# Reading the interface between a helical minibinder and a glutaredoxin domain

The surface that the binder covered on its target, a glutaredoxin domain-containing protein, ran from a beta strand across the face of a neighbouring helix, with the target's N-terminal helix off to one side. The strand was rich in positive charge. The helix beside it presented leucines and small alanines flanked by arginines, making a nonpolar patch with charged borders. The binder, an 87-residue minibinder, laid two helices over this surface.

Target sequence: MTSLLRRIFGRKPTAEHLTFTVYTRKQCGCCHKAIDVLEGFRKRYGFRIETVDVDDDPELVAKYDTEVPVVAVDGKVRFRGQVNPALLERLLVAEAARDAAE

Starting binder sequence: NNKGLTENQQDNAEYLKEILRYFMKMLKMYKKMLKMIRKLKKKAIKSGKASKETLRDFNEMIRMVKKKIKKTKRMIKIDAKFLKAIQ

In silico complex, binder last:
């Protein structure tokens, strides 16, 4: 009984199910800072990071030109301009908890 | 309308509300689980057949669920405070 509950409740929650898409552009210091913040959590949470150069797609330029970097999580925009590490942590904690409960 | 909020702040606020709702559901679930485990422990004691090991197992389950309740309450407090600060 107790060992089964430890197996269920003792799992270390991860965010390996998530892909962070960073809409970026060449020579963008703020973009690099946003990626650095994400990388600071990647070892703990295991999510994937993809980059998309907005200048390769006119629709992305029209959409994000003044907001780059834009960070989407599984297609949903969560950050624009910068990534607040405290808020990112809250997002990751919740997403890891949600995945473990499913 | 979220006056003075950027699109970034609006996205964050909506997501924090989703997270808050999720943790409130988790808290309710853990509280139900705690009640159930305590009820089962009482039944086991009343049977007169509960071994020392069985009672220890119930106490351990109660401890683990109580830790989950505390953690979930902390997350609700943090996220509610964060949501209030950005609105």
């Amino acid at each position: 009984m107790t060992s089964l509950l430890r197996r269920i409740f003792g799992r270390k929650p991860t965010a390996e199910h998530l892909t962070f898409t960073v809409y970026t552009r060449k020579q963008c210091g703020c973009c690099h800072k946003a990626i650095d913040v994400l990388e600071g959590f990647r070892k703990r949470y295991g999510f994937r990071i993809e980059t998309v150069d907005v200048d390769d797609d006119p629709e992305l330029v029209a959409k994000y030109d003044t907001e780059v970097p834009v960070v989407a999580v599984d297609g949903k925009v969560r950050f624009r301009g910068q990534v607040n590490p405290a808020l990112l942590e809250r997002l990751l904690v919740a997403e890891a908890a949600r995945d473990a409960a499913e | 309308n979220n006056k003075g909020l950027t699109e970034n702040q609006q996205d964050n606020a909506e997501y924090l509300k989703e997270i808050l709702r999720y943790f409130m559901k988790m808290l309710k679930m853990y509280k139900k689980m705690l009640k159930m485990i305590r009820k089962l422990k009482k039944k086991a004691i009343k049977s007169g057949k509960a071994s020392k090991e069985t009672l220890r197992d119930f106490n351990e389950m109660i401890r683990m669920v109580k830790k989950k309740i505390k953690k979930t309450k902390r997350m609700i407090k943090i996220d509610a405070k964060f949501l209030k600060a950005i609105q």

All structures were computed, and the effect of each mutation was inferred from the predicted interface rather than measured. Each design was built on the best one so far, called the baseline, and compared with it. Mutations were always in the binder.

## The target's helical surfaces

The first design changed M to F at position 33, in the binder's first helix, where methionine had rested against target F9. The variant was predicted to bind about as well as the start, which remained the baseline. The new ring found no lasting contact with the target, suggesting that the methionine's contact had contributed little.

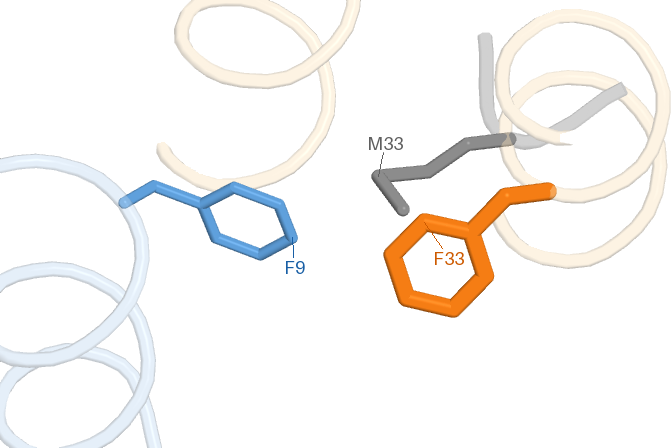
M to F at position 33 near target F9, with the old side chain in gray, the new one in orange and the target's residues in blue. Each close-up shows one of several predicted models, with close polar atoms joined by dashes; a bond that most other predictions lack is treated as absent in the text.

Next came I to N at position 19 together with Y to L at position 22. Binder I19 had lain against target R90 and A94, while Y22 had touched target A97 and R98 and hydrogen-bonded to the backbone of A97. When the pair was introduced, predicted binding improved, and both mutations were carried forward. N19 kept the contact with target A94 and hydrogen-bonded to the backbone of R90. L22 settled against target A94 and R98, although binder L16 lost touch with target L87. The new hydrogen bond or a closer fit by leucine could explain the gain, but neither mutation was tested alone.

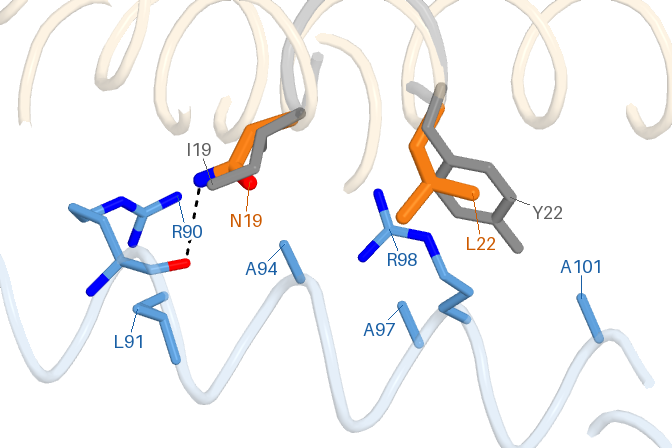
I to N at position 19 and Y to L at position 22, with target R90, A94, A97 and R98.

## Around the target's leucines and R90

Y to Q at position 15 was combined with D to Q at position 79. Binder Y15 had nestled among target R78, F79, L87 and L91, hydrogen-bonding to the backbone of L87. D79, on the binder's second helix, had formed a salt bridge with target R90. Grafting these mutations onto the baseline greatly loosened its modelled grip, and they were dropped. The variant could not be placed reliably on the target. Glutamine is polar but uncharged, so it may have weakened nonpolar packing at one site, charge pairing at the other, or both.

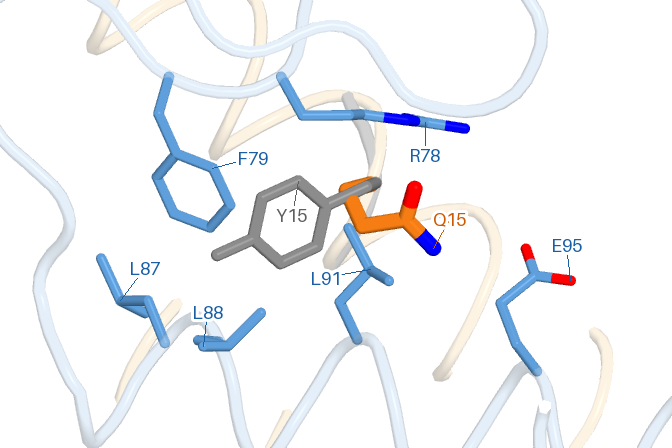
Y to Q at position 15, laid onto the baseline's pose, with target R78, F79, L87 and L91.

Another design paired Y to R at position 30 with D to T at position 79. Binder Y30 had made no consistent target contact, whereas D79 had paired with target R90. The prediction was much reduced binding, and the baseline stood. No dependable bound arrangement emerged. Loss of the salt bridge was a plausible cause shared with the previous design, though each carried a second mutation that could have contributed.

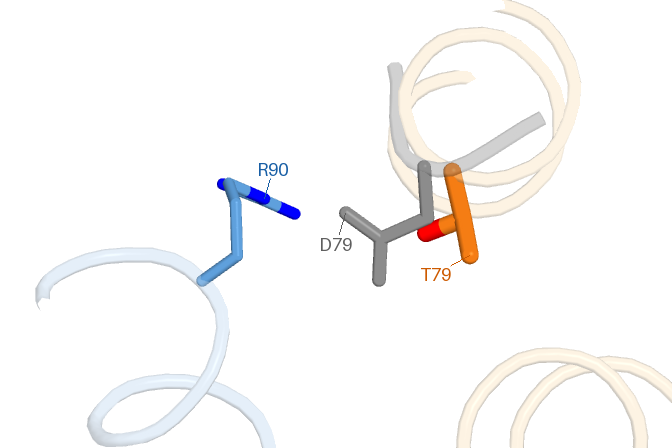
D to T at position 79, laid onto the baseline's pose, with target R90.

I to Y at position 78 replaced an isoleucine that had also leaned on target R90. This variant was predicted to bind far worse and was set aside. Its placement on the target was uncertain. Arginine has a hydrocarbon stem that can pack against a compact nonpolar neighbour, and tyrosine may have been too bulky for that role.

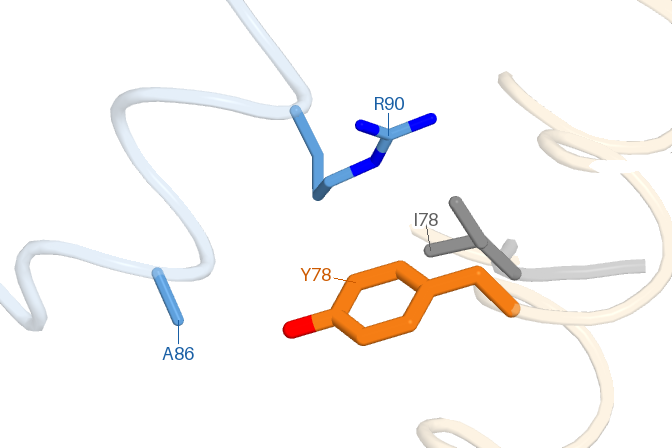
I to Y at position 78, with target A86 and R90.

## Along the target helix from A86 to A97

F to V at position 23 removed a ring that had covered target A94. When it was introduced, predicted binding declined, so F23 stayed. Valine only grazed target A97. Contacts also shifted farther away: binder D11 gained a salt bridge with target K76, binder N12 gained hydrogen bonds to target R78, and binder E7 moved away from target E67 and R80. An alanine leaves room on a helix surface for a large partner, and valine was probably too short to fill it.

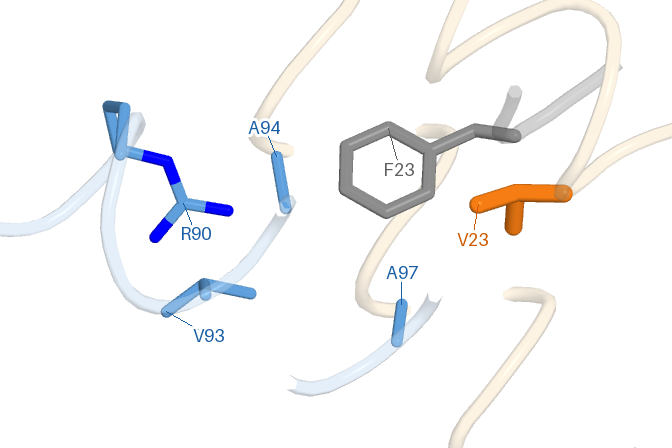
F to V at position 23, with target R90, V93, A94 and A97.

E to M at position 18 came with F to I at position 82. Binder E18 had formed salt bridges with target K76 and R78, and F82 had spanned target A86, L87 and R90. Grafting the pair onto the baseline loosened its predicted grip, and neither was kept. M18 merely brushed target R78, while I82 reached only target R90. Both charge pairing and nonpolar coverage had shrunk, and either could account for the decline.

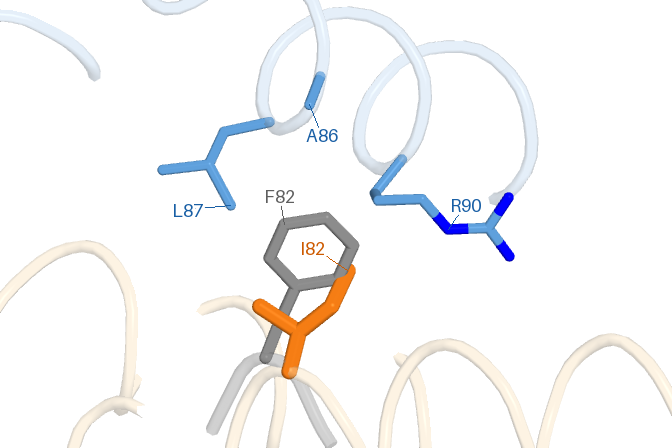
F to I at position 82, with target A86, L87 and R90.

Y to D at position 15 exchanged the ring lying among target R78, F79, L87 and L91 for a short acid. Here the prediction was a large loss of binding, and the baseline was retained. There was no trustworthy model of the complex. Burying a carboxylate against leucines means stripping away its water, a cost that the nearby target R78 probably could not repay.

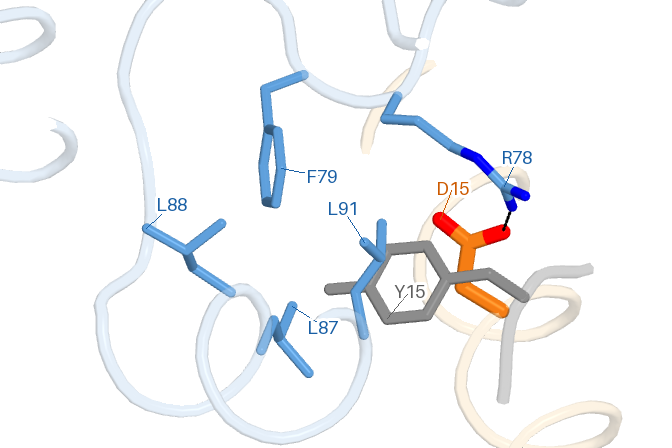
Y to D at position 15, with target R78, F79, L87 and L91.

The following design joined N to V at position 8 with F to W at position 82. Binder N8 had touched target R80 and hydrogen-bonded to its backbone, while F82 had covered target A86, L87 and R90. The variant was predicted to bind worse and was not adopted. V8 still touched target R80 but lacked the hydrogen bond. W82 kept target A86 and L87 but lost R90, and binder E18 lost its salt bridge to target K76. Either the missing hydrogen bond or an awkward fit of the larger ring may have been responsible.

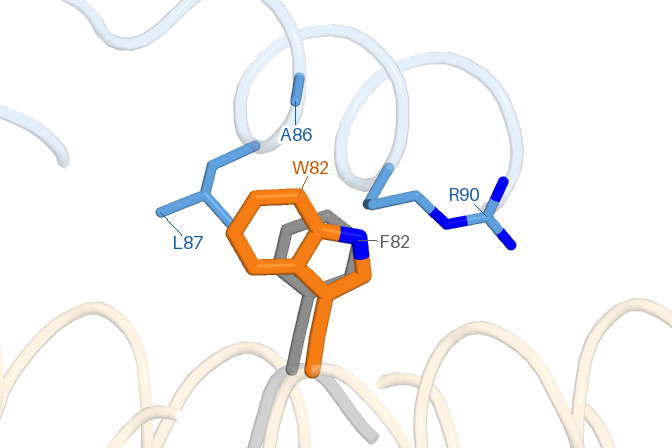
F to W at position 82, with target A86, L87 and R90.

F to I at position 23 put a branched side chain in place of the ring over target A94. With this mutation in the baseline, computed binding fell steeply, and phenylalanine was kept. The binder took up no convincing position. Isoleucine, like valine, branches close to the backbone and may have lacked the ring's reach and flat shape. The contacts did not explain why it fared worse than valine.

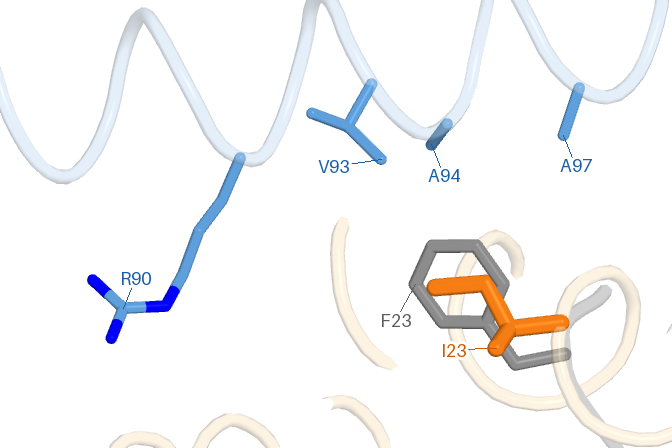
F to I at position 23, with target R90, V93, A94 and A97.

F to M at position 82 replaced the ring against target A86, L87 and R90 with a flexible chain. Grafting it onto the baseline left the modelled grip about the same, and F82 stayed. Methionine preserved the same contacts, which suggested that spanning this patch mattered more than being aromatic. Isoleucine and tryptophan had each covered only part of it.

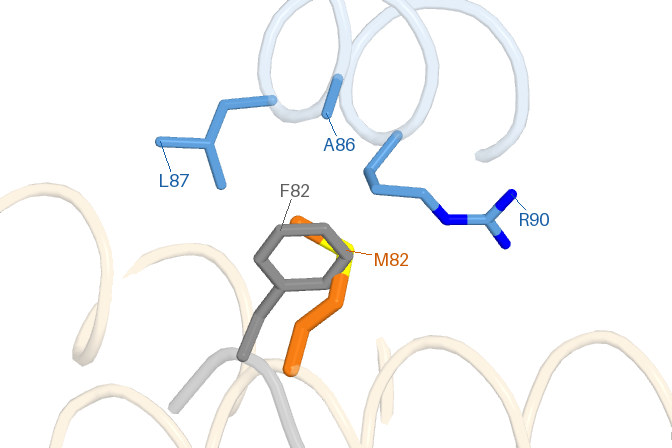
F to M at position 82, with target A86, L87 and R90.

F to M at position 23 was tried with K to L at position 68. The original residues had touched target A94 and F9, respectively. The prediction for this pair was sharply reduced binding, and both were discarded. No reliable complex was available to inspect. The result fitted a preference for phenylalanine at position 23, but a contribution from the leucine could not be excluded.

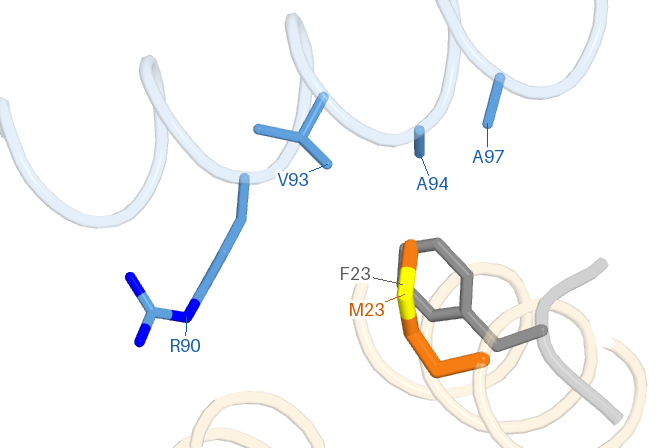
F to M at position 23, with target R90, V93, A94 and A97.

Y to E at position 15 and N to E at position 19 altered successive turns of the binder's first helix. Y15 had occupied the patch around target L87 and L91, and N19 had touched target A94 and bonded to the backbone of R90. The variant was expected to bind far worse, so the baseline held. Its bound geometry was unresolved. Glutamate's charged side chain cannot donate a hydrogen bond as asparagine can, and neighbouring acids probably suited this largely nonpolar surface poorly, though their separate effects were unknown.

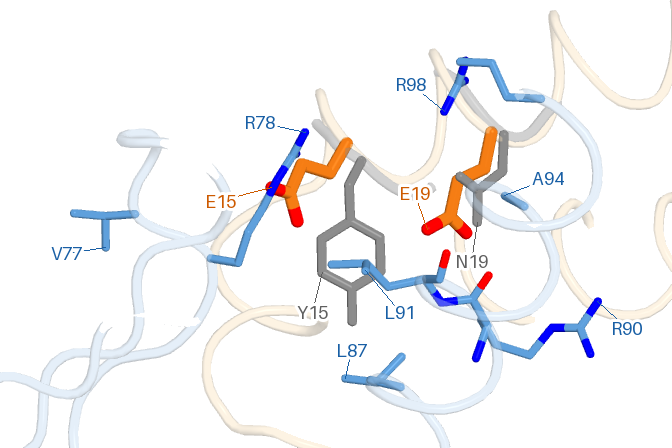
Y to E at position 15 and N to E at position 19, laid onto the baseline's pose, with target R78, L87, R90, L91 and A94.

## The edges near target R80 and F9

E to P at position 7 changed a residue near the beginning of the binder's first helix. The glutamate had formed a salt bridge with target R80 while sitting close to the like charge of target E67. When proline was introduced, predicted binding improved greatly, and this design became the baseline. P7 only skimmed target E67 and R80. Binder N12 gained a hydrogen bond to the backbone of target R78, while binder E18 and M75 lost their contacts with target K76 and V93, respectively. Relief of charge repulsion may have outweighed the lost salt bridges. Proline is also well tolerated in a helix's first turn and may have steadied it.

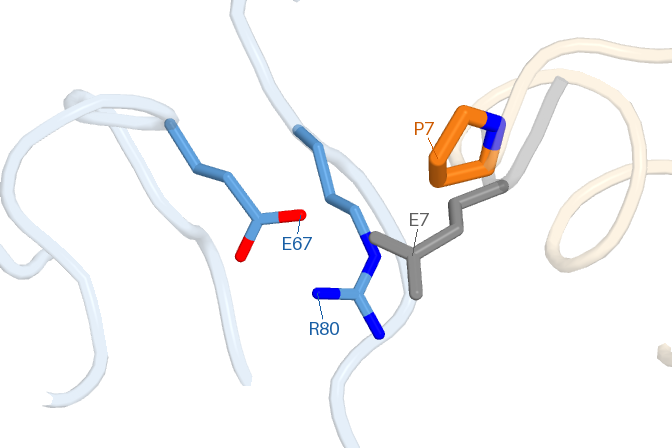
E to P at position 7, with target E67 and R80.

K to Q at position 68 replaced a lysine that had rested on target F9. Grafting it onto the new baseline left the predicted grip essentially unchanged, and lysine was retained. Glutamine also lay against target F9, so the positive charge seemed dispensable.

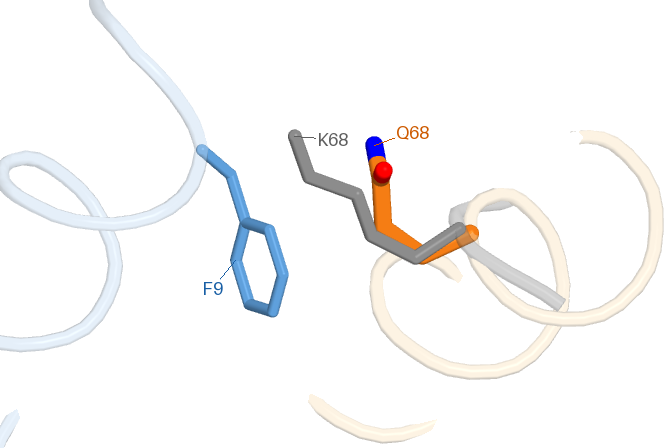
K to Q at position 68, with target F9.

K to R at position 68 exchanged that same lysine beside target F9 for another basic residue. The prediction showed little effect on binding, and the baseline stayed. Arginine kept the contact and added a hydrogen bond to the backbone of target I8. At the edge of an interface, such a bond may do little more than replace one with water.

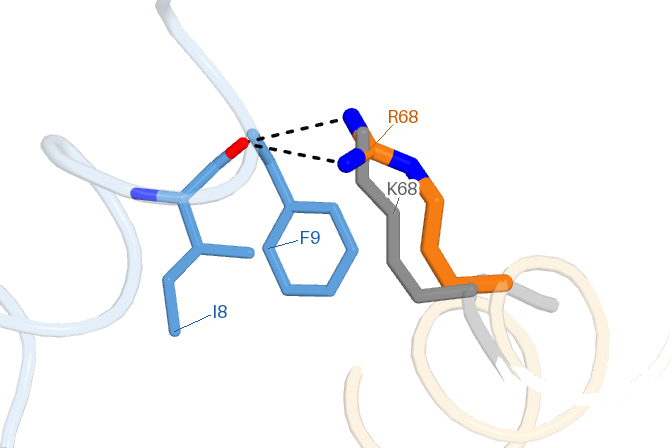
K to R at position 68, with target I8 and F9.

## Where the target's strand meets its helix

N to Y at position 19 replaced the asparagine that had touched target A94 and hydrogen-bonded to the backbone of R90. The variant was predicted to bind far worse, and N19 remained. Tyrosine lay against target L91 and A94 without that bond. Binder N12 lost its hydrogen bond to target R78, and binder Y15 and L16 lost packing against target L87 and R90, respectively. The large ring probably pushed neighbouring residues out of position.

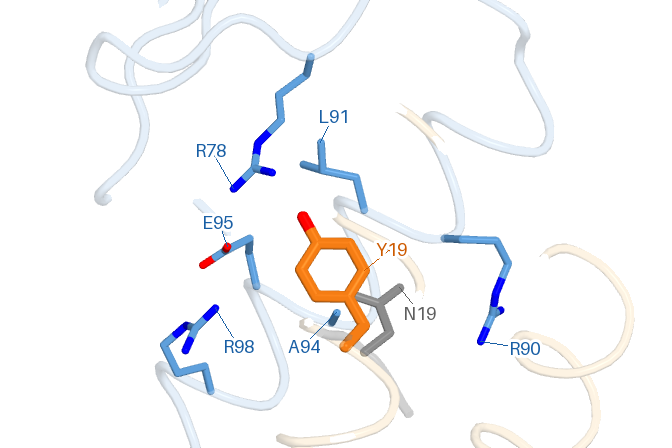
N to Y at position 19, with target R78, R90, L91 and A94.

E to N at position 18 substituted a shorter, neutral residue for the glutamate paired with target R78. Once it was introduced, modelled binding declined sharply, and it was not kept. N18 made only glancing contact with target R98. Binder N12 lost its bond to the backbone of target R78, and binder Y15 lost packing against target F79 and L87. The salt bridge thus appeared to help seat this whole stretch of helix.

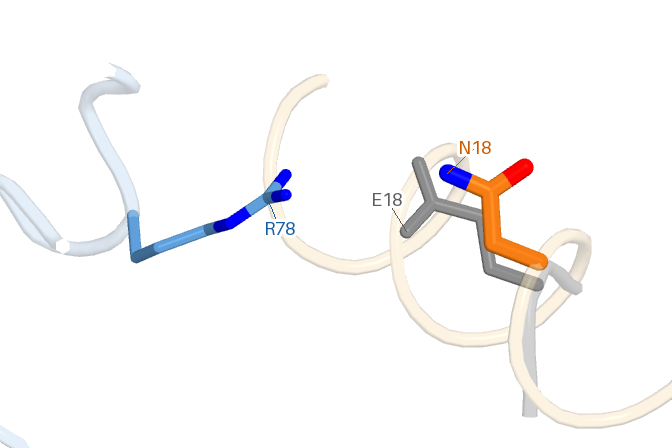
E to N at position 18, with target R78.

Y to M at position 15 replaced the tyrosine that had contacted target R78, F79, L87 and L91 and hydrogen-bonded to the backbone of L87. Grafting methionine onto the baseline improved its predicted grip, and the mutation was kept. M15 fitted against target R78, L87, R90 and L91. Binder L16 regained target L87, although binder N12 lost its bond to the backbone of target R78. Given the results with polar replacements, this site seemed to need adaptable nonpolar bulk more than a ring or its hydroxyl group.

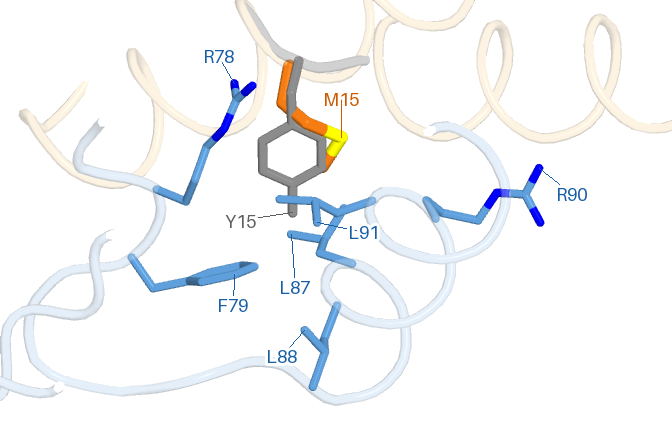
Y to M at position 15, with target R78, F79, L87, R90 and L91.

## The interface as a whole

That last design was the best overall, carrying E to P at position 7, Y to M at position 15, I to N at position 19 and Y to L at position 22. It was predicted to bind far better than the start, and its interface was modelled with confidence.

Final binder sequence: NNKGLTPNQQDNAEMLKENLRLFMKMLKMYKKMLKMIRKLKKKAIKSGKASKETLRDFNEMIRMVKKKIKKTKRMIKIDAKFLKAIQ

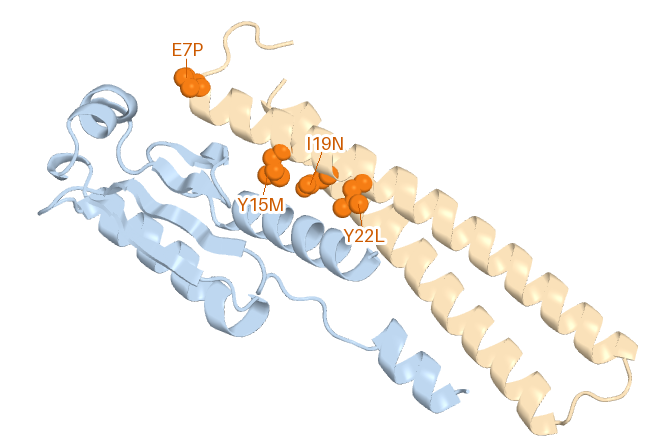
The final complex, with the target in pale blue, the binder in pale orange and the side chains that differ from the start as orange spheres.

The predictions favored a nonpolar core shaped to the target's helix: methionine at binder position 15, phenylalanine at 23, isoleucine at 78, and phenylalanine or methionine at 82. Within it, they favored a small hydrogen-bond donor, asparagine, at 19, accompanied by leucine at 22, whose own contribution was never isolated. Around the core, they favored acids facing the target's arginines, with glutamate at 18 for target R78 and, on less direct evidence, aspartate at 79 for target R90. Near target E67, proline at position 7 was preferred to an acid, while positions 33 and 68 tolerated the single mutations tried.

The predictions argued against an acid at position 15, a bulky tyrosine at 19 or 78, valine or isoleucine at 23, and removing the charge at 18. Overall, they favored a binder that covered the target's leucines and alanines with side chains of fitting size and placed its negative charges beside basic residues, clear of both the nonpolar patch and target E67.